The target is enterobactin synthetase component F from Enterobacteriaceae, an enzyme that helps build the iron scavenger enterobactin. The site, on the portion used here, spans helices, loops and a strand, mixing charged and hydrophobic side chains.

Target sequence: MALAYALRERGVQPGDSVAVALPRSVFLTLALHGIVEAGAAWLPLDTGYPDDRLRMMLEDAQPKLLITTQAQLARFHDIPGMEYLCYSQPLTGQ

Starting antibody Fv: VH: QVQLQQSGADLVRPGASVKLSCTASGFTFRSYEMHWVKQRPEQGLEWIGRIYPKYGNEKYAPKFQDKATLTADTSSNTAYLQLSSLTSEDTAVYYCGRREHRPSWGQGTTLTVSS VL: DIVMTQSQKLMSTSVGDRVSITCKASQIVDFNLAWYQQKPGQSPKPLIYLATFRSTGVPDRFTGSGSGTDFTLTINNVQSDDLADYFCLQNFSVVSTFGAGTKLELK

Co-folded model of the target and the binder:
């Protein structure tokens, strides 16, 4: 399970929350599964919401990590304390 | 204003230990990763490790795993780097930092290990 | 460890030139790449984060590009104040690593 391993390498621990801002796709499903396997809670962000609303959700929740795509990065790149992981490409050789 | 104030220069003997400090102000200390970096004279930057003060967990580069210990005290907003079994290879400037979109490196602490 | 390679140790340039400094990762780091500037006797200064975004106060003539493994810092219209060492840093892995640096000097 490449994603769960990557989350743990990034310091995600059981009880942490991980935000997800991915388009509806198989990658969204894989991301949610990987977060559960790492023992973390997920915070799904509907990429259709306005930027201000999504930013407020992130600032309030203070998740450990945001999983997103390079295309969405412009909306989220400047949130204080936020770590990012791009999940539009295979991780660790896949 | 975000500020990271590091402890003053130190001169220590080989074999000793030293504890360098980095005191934060102007932000919620417990919520941000604190990183430590070593720079030997006229050399590049080496990442030592990081600590999340909220969780107290730390991670080290392999080179520093038996050399460095990172701790944080959220009551005093201070991160610490302890270096053990000092040798001349430990002579360097040590920086603490917060890396996100704000420039937030400390001023550096010069450590000299000499007999 | 992910090795970050800056193939040019030293680059000579003139005021007004365009300079490109490269950084290559030994494995995919996506867009988790930062650039730092360091002048003699000073702390490292953040320039670029997430491969392409300028840190607060960084002039528009600095641009970052690339993703995956190949990254470039471009300095347009080089000023004398830009003469410094430039380091890349990957933040993809829990263990971050710096490139060895590229020194930019006047011809």
């Amino acid at each position: 399970m490449a994603l769960a391993y990557a989350l743990r390498e990034r310091g995600v621990q059981p009880g942490d929350s991980v935000a997800v801002a991915l388009p509806r796709s198989v990658f969204l499903t894989l991301a949610l599964h990987g977060i559960v396997e790492a023992g973390a809670a997920w915070l799904p962000l509907d990429t259709g919401y306005p930027d201000d609303r999504l930013r407020m959700m992130l600032e309030d929740a203070q998740p450990k990590l945001l999983i997103t795509t390079q295309a969405q990065l412009a909306r989220f790149h400047d949130i204080p304390g936020m770590e990012y992981l791009c999940y539009s490409q295979p991780l660790t050789g896949q | 204003q975000v500020q990271l104030q590091q402890s003053g220069a130190d001169l220590v003997r080989p074999g000793a230990s030293v504890k360098l400090s980095c005191t934060a102000s102007g932000f919620t200390f417990r919520s941000y990763e604190m990183h430590w970096v070593k720079q030997r004279p006229e050399q590049g930057l080496e990442w030592i490790g990081r600590i999340y003060p909220k969780y107290g967990n730390e991670k080290y580069a392999p080179k520093f795993q038996d050399k460095a210990t990172l701790t944080a005290d959220t009551s005093s907003n201070t991160a610490y780097l302890q270096l053990s079994s000092l040798t001349s290879e430990d002579t360097a400037v040590y920086y603490c930092g917060r890396r996100e979109h704000r420039p937030s490196w400390g001023q550096g602490t010069t450590l000299t290990v000499s007999s | 460890d992910i090795v970050m390679t800056q193939s040019q140790k030293l680059m000579s340039t003139s005021v007004g030139d365009r300079v490109s400094i490269t950084c290559k990762a030994s494995q995919i780091v996506d867009f988790n790449l930062a650039w730092y500037q360091q002048k003699p006797g000073q702390s490292p200064k953040p320039l670029i984060y997430l491969a392409t975004f300028r840190s607060t106060g960084v002039p528009d003539r600095f641009t970052g590009s690339g993703s995956g493994t190949d990254f470039t810092l471009t300095i347009n219209n080089v000023q004398s104040d830009d003469l410094a060492d430039y380091f890349c840093l990957q933040n993809f892995s829990v263990v971050s690593t710096f490139g060895a640096g590229t020194k930019l000097e006047l011809k």

None of these antibodies has been made or assayed; structures and outcomes alike are computed. Numbering is sequential along each chain. Each round edits the incumbent, the best design so far, and is judged against it.

## Round 1: Both chains

What does heavy-chain p.Tyr32Glu + p.Arg99Lys + light-chain p.Tyr49Phe + p.Leu50His do?

Prediction: The variant is predicted to bind worse, with no reliable placement. Heavy-chain Tyr32 had rested against target Pro80, and light-chain Tyr49 and Leu50 against target His77. Disturbing these contacts may contribute.

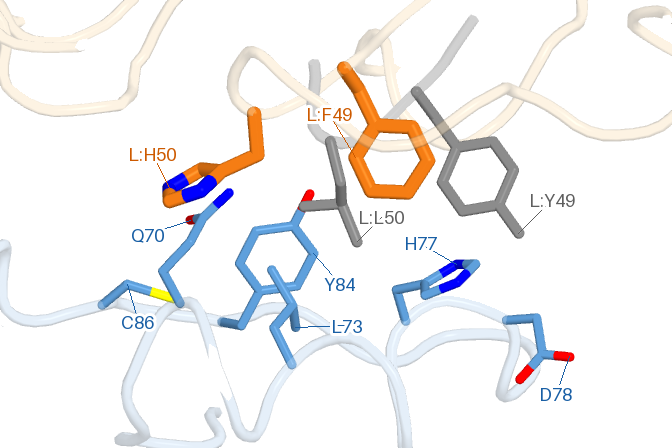
Light-chain p.Tyr49Phe + p.Leu50His near target His77 and Tyr84, with old side chains gray, new ones orange and target residues blue. Throughout, dashed lines are the polar contacts of just the one model drawn; the description keeps to bonds found in a majority of the models.

## Round 2: CDR-L3

How does light-chain p.Phe92Asp fare?

Prediction: Predicted binding is greatly reduced, and the pose becomes uncertain. Phenylalanine had covered target Leu85 while its backbone hydrogen-bonded to target Arg10. A short, charged side chain probably suits that hydrophobic spot poorly.

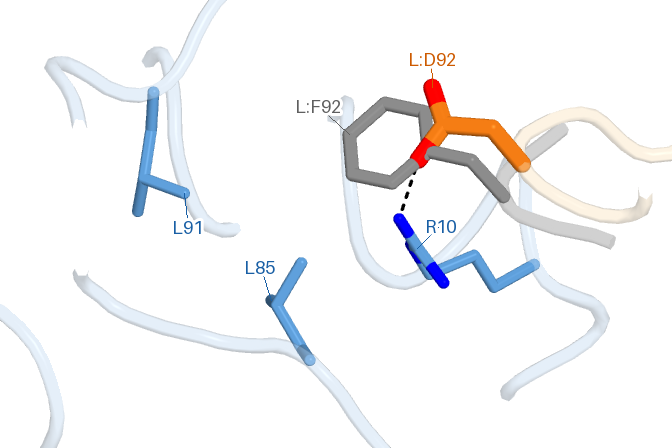
Light-chain p.Phe92Asp beside target Arg10 and Leu85.

## Round 3: CDR-L2

Does light-chain p.Phe53Tyr matter?

Prediction: Predicted binding is essentially unchanged, so the incumbent stays. Either ring lies against target Leu73 and His77, although tyrosine gives up packing with target Ala74.

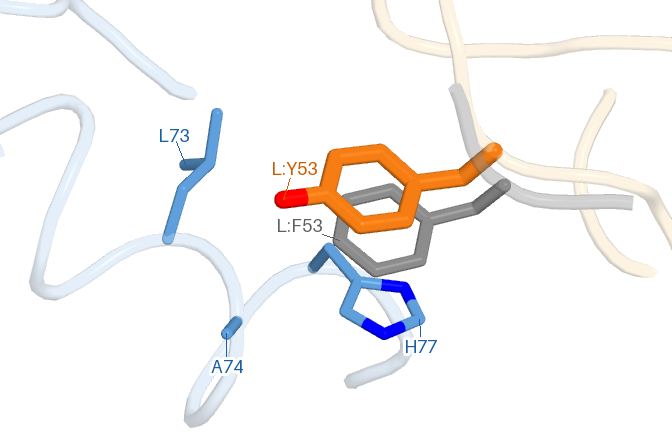
Light-chain p.Phe53Tyr with target Leu73, Ala74 and His77.

## Round 4: CDR-H2 and framework

What about heavy-chain p.Arg50Glu + p.Asn57Phe + light-chain p.Tyr49Asn?

Prediction: The set is computed to be strongly unfavorable, and no dependable pose emerges. The original heavy-chain residues only grazed the target, whereas light-chain Tyr49 packed against and hydrogen-bonded to target His77. Both ring removal and charge reversal are suspects.

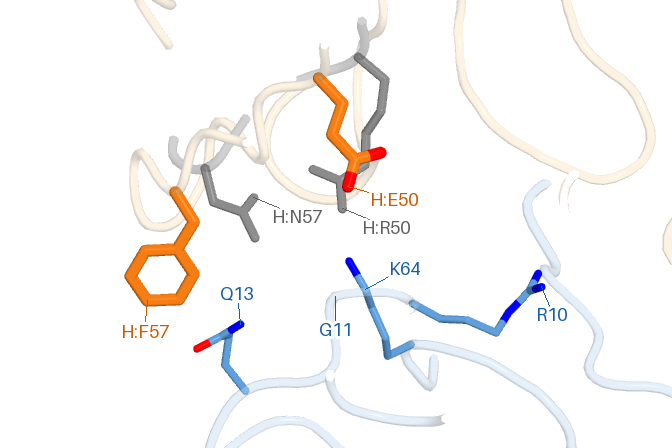
Heavy-chain p.Arg50Glu + p.Asn57Phe near target Gly11, Gln13 and Lys64.

## Round 5: CDR-H1 and CDR-L2

What follows from heavy-chain p.Phe29Tyr + p.Ser31His + p.Glu33Gln + light-chain p.Phe53Tyr?

Prediction: These edits are expected to enhance affinity and are carried forward. Two idle heavy-chain positions engage: Tyr29 packs against target Gln62 and Gly81 and hydrogen-bonds to the Pro63 backbone, while His31 meets target Lys64 and the Gln62 backbone. Heavy-chain Gln33 replaces likely repulsion from target Glu83 with a hydrogen bond.

Light-chain Tyr53 now bonds to the target's Ala74 backbone. Since that edit was neutral alone, the heavy-chain trio probably matters more.

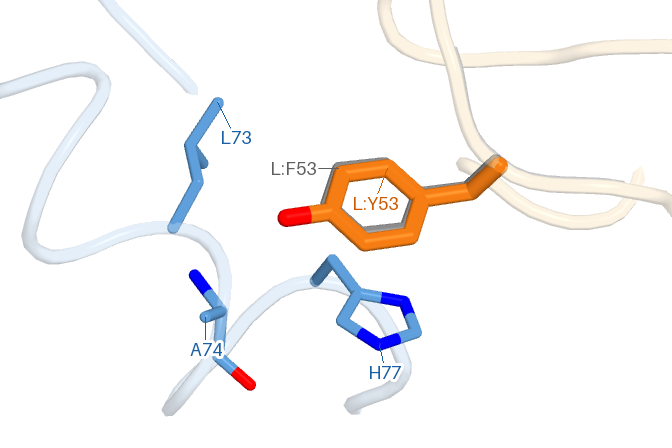
Light-chain p.Phe53Tyr beside target Leu73, Ala74 and His77.

## Round 6: CDR-H1

How does heavy-chain p.His31Asn compare?

Prediction: It is predicted to bind worse. Asparagine hydrogen-bonds to the target backbone at Gln62 and Pro63 but loses histidine's packing against target Lys64. Heavy-chain Tyr29 also loses its bond to target Pro63, so the new bond may merely displace a neighbor's.

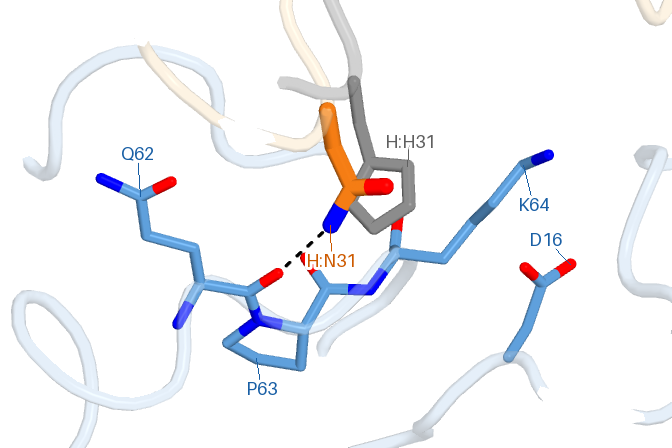
Heavy-chain p.His31Asn with target Gln62, Pro63 and Lys64.

## Round 7: The heavy-chain loops

What comes of heavy-chain p.Arg30Lys + p.Tyr55Asp + p.Glu100Asp?

Prediction: Predicted binding is improved, making this the incumbent. Heavy-chain Asp55 turns a hydrogen bond with target Lys64 into a salt bridge, despite target Asp16 nearby, and heavy-chain Lys59 gains a bridge to target Glu9. Heavy-chain Lys30 stays with target Gln62, while Asp100 remains peripheral. Charge pairing may explain the gain, though no edit is isolated.

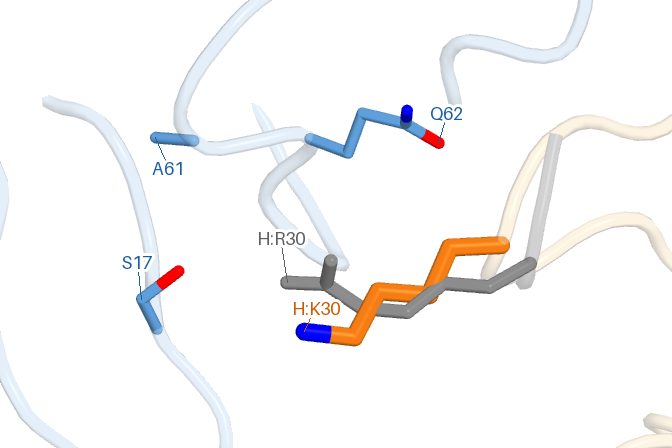
Heavy-chain p.Arg30Lys near target Ala61 and Gln62.

## Round 8: Aromatic positions

What happens with heavy-chain p.Tyr29Phe + p.Tyr52Leu + light-chain p.Phe92Leu?

Prediction: The combination is expected to reduce affinity. Heavy-chain Phe29 disengages, suggesting that tyrosine's hydroxyl anchors the ring. Heavy-chain Leu52 forfeits the packing against target Lys64 and the bond to the Arg10 backbone. Light-chain Leu92 keeps its own backbone bond to target Arg10.

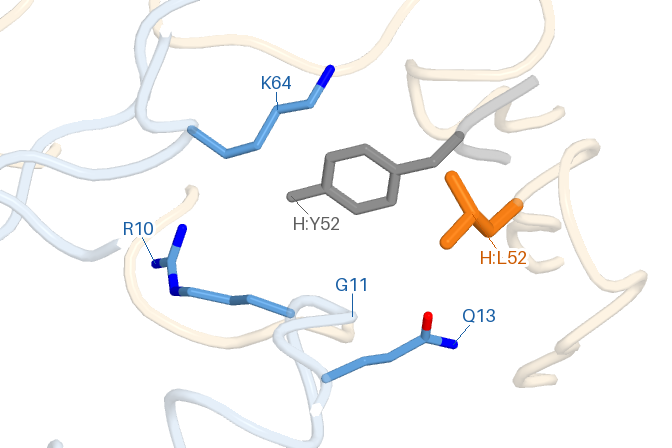
Heavy-chain p.Tyr52Leu with target Arg10 and Lys64.

## Round 9: CDR-L3

What is the effect of light-chain p.Val94Ala?

Prediction: The edit is computed to be favorable and joins the incumbent. Valine touched target Glu9; alanine fits against both Glu9 and Arg10. Light-chain Asn32 also moves its hydrogen bond along the target backbone from Tyr84 to Cys86. Less bulk may let the light chain settle more snugly.

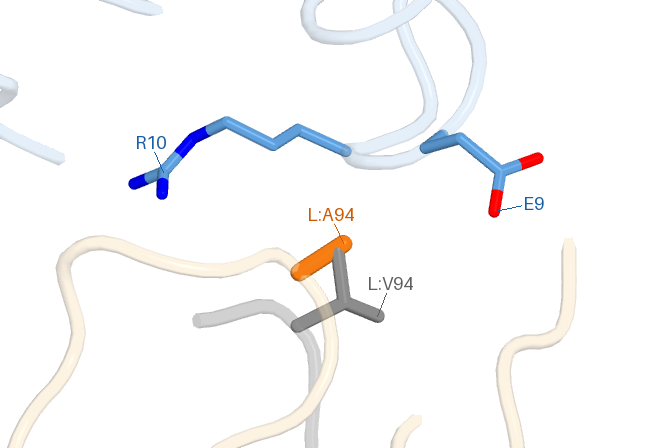
Light-chain p.Val94Ala beside target Glu9 and Arg10.

## Round 10: CDR-H2 and framework

How does heavy-chain p.Arg50Leu + p.Tyr52Lys + light-chain p.Tyr49Asp turn out?

Prediction: This design is predicted to bind far worse. The antibody shifts and all three positions let go. The heavy-chain pair had hydrogen-bonded to the target backbone around Arg10, which leucine's side chain cannot do, and light-chain Tyr49 had held target His77.

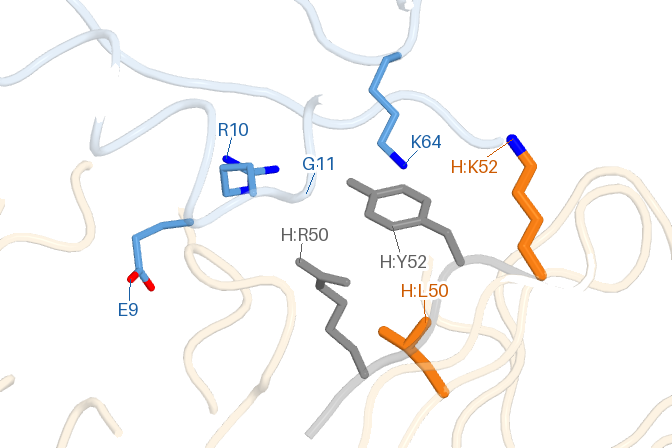
Heavy-chain p.Arg50Leu + p.Tyr52Lys near target Glu9, Arg10 and Lys64.

## Round 11: CDR-L1

Does light-chain p.Val29Leu make a difference?

Prediction: Predicted binding stays about level, and the edit is not kept. Valine has no lasting target contact, and leucine only brushes target Cys86.

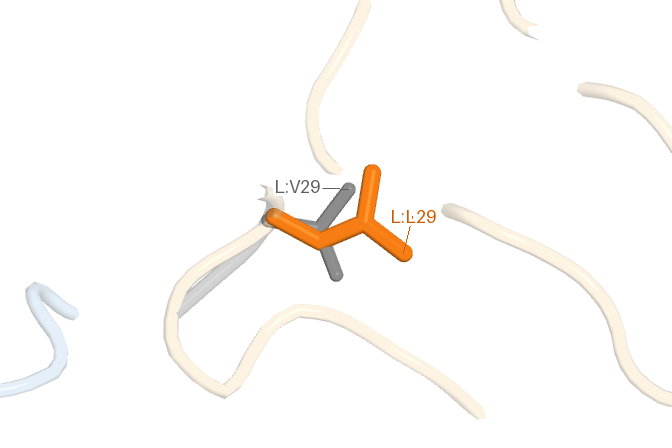
Light-chain p.Val29Leu, with no target residue close enough to draw.

## Round 12: Both chains

What about heavy-chain p.Arg102Lys + light-chain p.Leu50Phe + p.Tyr53Asp + p.Ala94Asp?

Prediction: Predicted binding is sharply reduced. Heavy-chain Lys102 leaves target Pro80. Light-chain Phe50 still finds hydrophobic partners, but Asp53 trades packing against target Leu73 and His77 for a bond to Gln70. Light-chain Asp94 loses target Glu9, perhaps through repulsion.

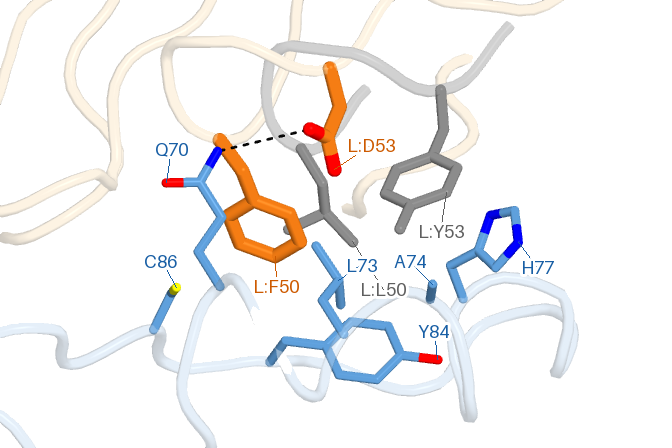
Light-chain p.Leu50Phe + p.Tyr53Asp with target Gln70, Leu73 and His77.

## Round 13: CDR-H1 and CDR-H3

Where does heavy-chain p.Tyr29His + p.His31Lys + p.Arg99His lead?

Prediction: The set is computed to be unfavorable. On the heavy chain, Lys31 adds a salt bridge to target Asp16, His99 stays marginal, and His29 bonds to target Gln62 and Pro80 instead of Pro63. Heavy-chain Phe27 loses target Pro80. These mixed changes do not clearly explain the result.

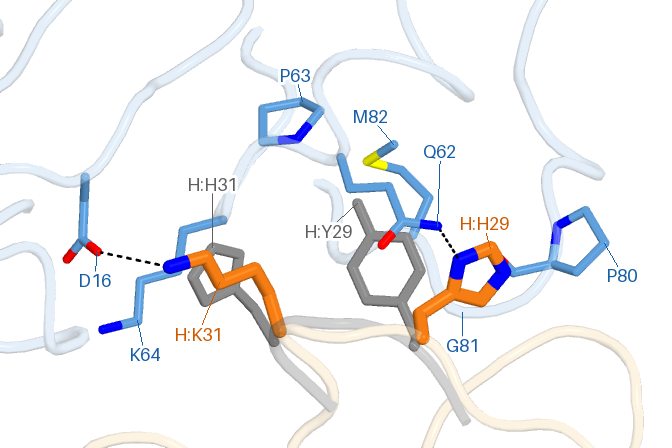
Heavy-chain p.Tyr29His + p.His31Lys near target Asp16, Gln62 and Pro80.

## Round 14: Both chains

How does heavy-chain p.Phe27Leu + p.Gln33Tyr + light-chain p.Asp30Phe + p.Tyr53Gln fare?

Prediction: It is expected to reduce affinity greatly. The new rings find packing partners, but the pose moves. Heavy-chain Leu27 loses target Pro80, light-chain Phe30 lacks aspartate's bond to target Ser88, and light-chain Gln53 abandons target Leu73 and His77. The added packing apparently cannot compensate.

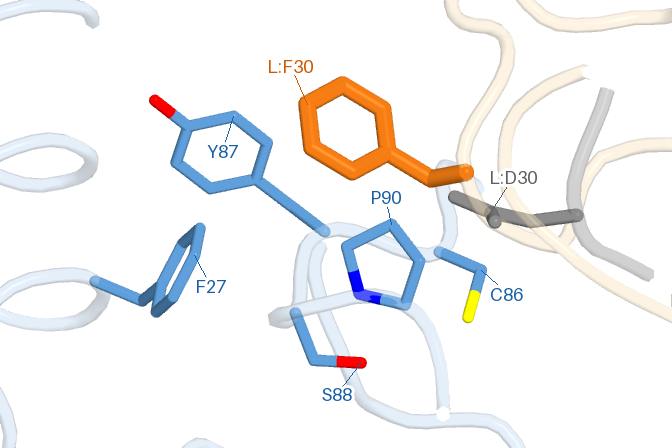
Light-chain p.Asp30Phe with target Phe27, Tyr87, Ser88 and Pro90.

## Round 15: Large side chains

What does heavy-chain p.Arg102Tyr + light-chain p.Phe31Leu + p.Tyr49Trp do?

Prediction: Predicted binding is roughly unchanged, and the incumbent remains. Heavy-chain Tyr102 retains target Pro80, and light-chain Leu31 retains target Gln70 and Cys86. Light-chain Trp49 drops the hydrogen bonds to target His77 but covers both it and Tyr84, possibly an even trade.

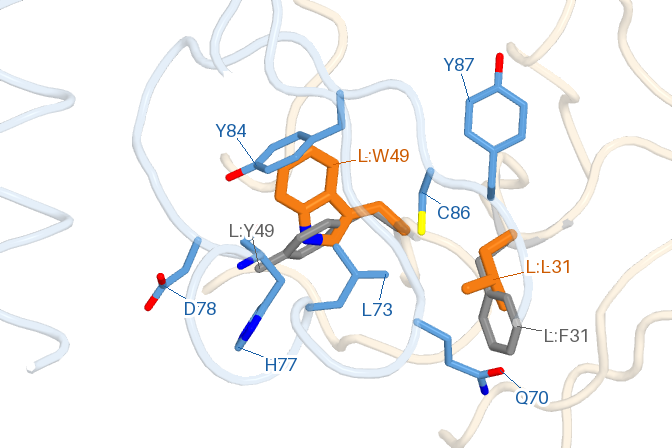
Light-chain p.Phe31Leu + p.Tyr49Trp near target Gln70, His77, Tyr84 and Cys86.

## Round 16: Both chains

What follows from heavy-chain p.Tyr29Met + p.Tyr52Leu + light-chain p.Asn32Asp?

Prediction: The variant is predicted to bind much worse. The antibody repositions, and both tyrosines' contacts largely vanish. Light-chain Asp32 loses asparagine's bond to the target's Cys86 backbone and sits near target Glu83, where repulsion is likely.

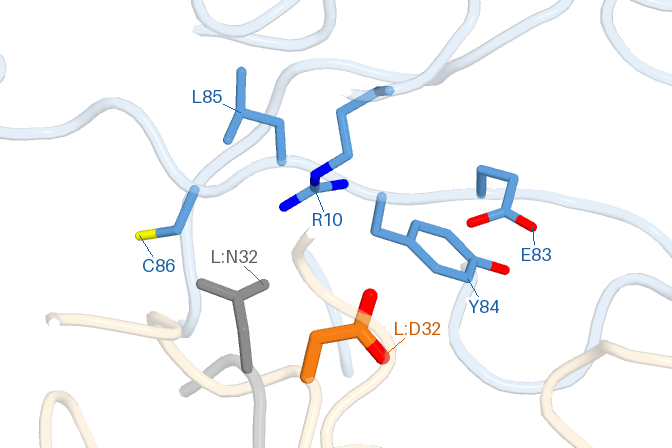
Light-chain p.Asn32Asp beside target Glu83 and Cys86.

## What the target wants

The best design carries the edits from rounds 5, 7 and 9. It is predicted to bind far better than the start, with a confidently modelled interface.

Final sequence: VH: QVQLQQSGADLVRPGASVKLSCTASGFTYKHYQMHWVKQRPEQGLEWIGRIYPKDGNEKYAPKFQDKATLTADTSSNTAYLQLSSLTSEDTAVYYCGRRDHRPSWGQGTTLTVSS VL: DIVMTQSQKLMSTSVGDRVSITCKASQIVDFNLAWYQQKPGQSPKPLIYLATYRSTGVPDRFTGSGSGTDFTLTINNVQSDDLADYFCLQNFSAVSTFGAGTKLELK

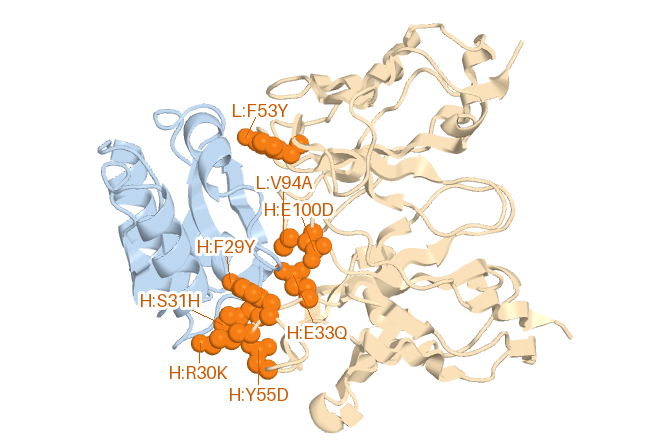
The final complex, with the target pale blue, the binder pale orange and side chains that differ from the start as orange spheres.

On the heavy chain, the predictions favor side chains that hydrogen-bond to target backbone: Tyr29 at target Pro63, and Arg50 and Tyr52 around target Arg10. They also favor surrounding target Lys64 with heavy-chain His31 and Asp55, and placing neutral heavy-chain Gln33 near target Glu83.

On the light chain, they favor rings at 49 and 53 with hydrophobic Leu50 over the target's Leu73 and His77 patch, Phe92 against target Leu85, and a small Ala94 beside target Glu9 and Arg10.

They disfavor aspartate at light-chain 92 and asparagine at heavy-chain 31. Less certainly, because the edits came in groups, they argue against removing the anchoring tyrosines or putting acids at light-chain 32, 49, 53 or 94.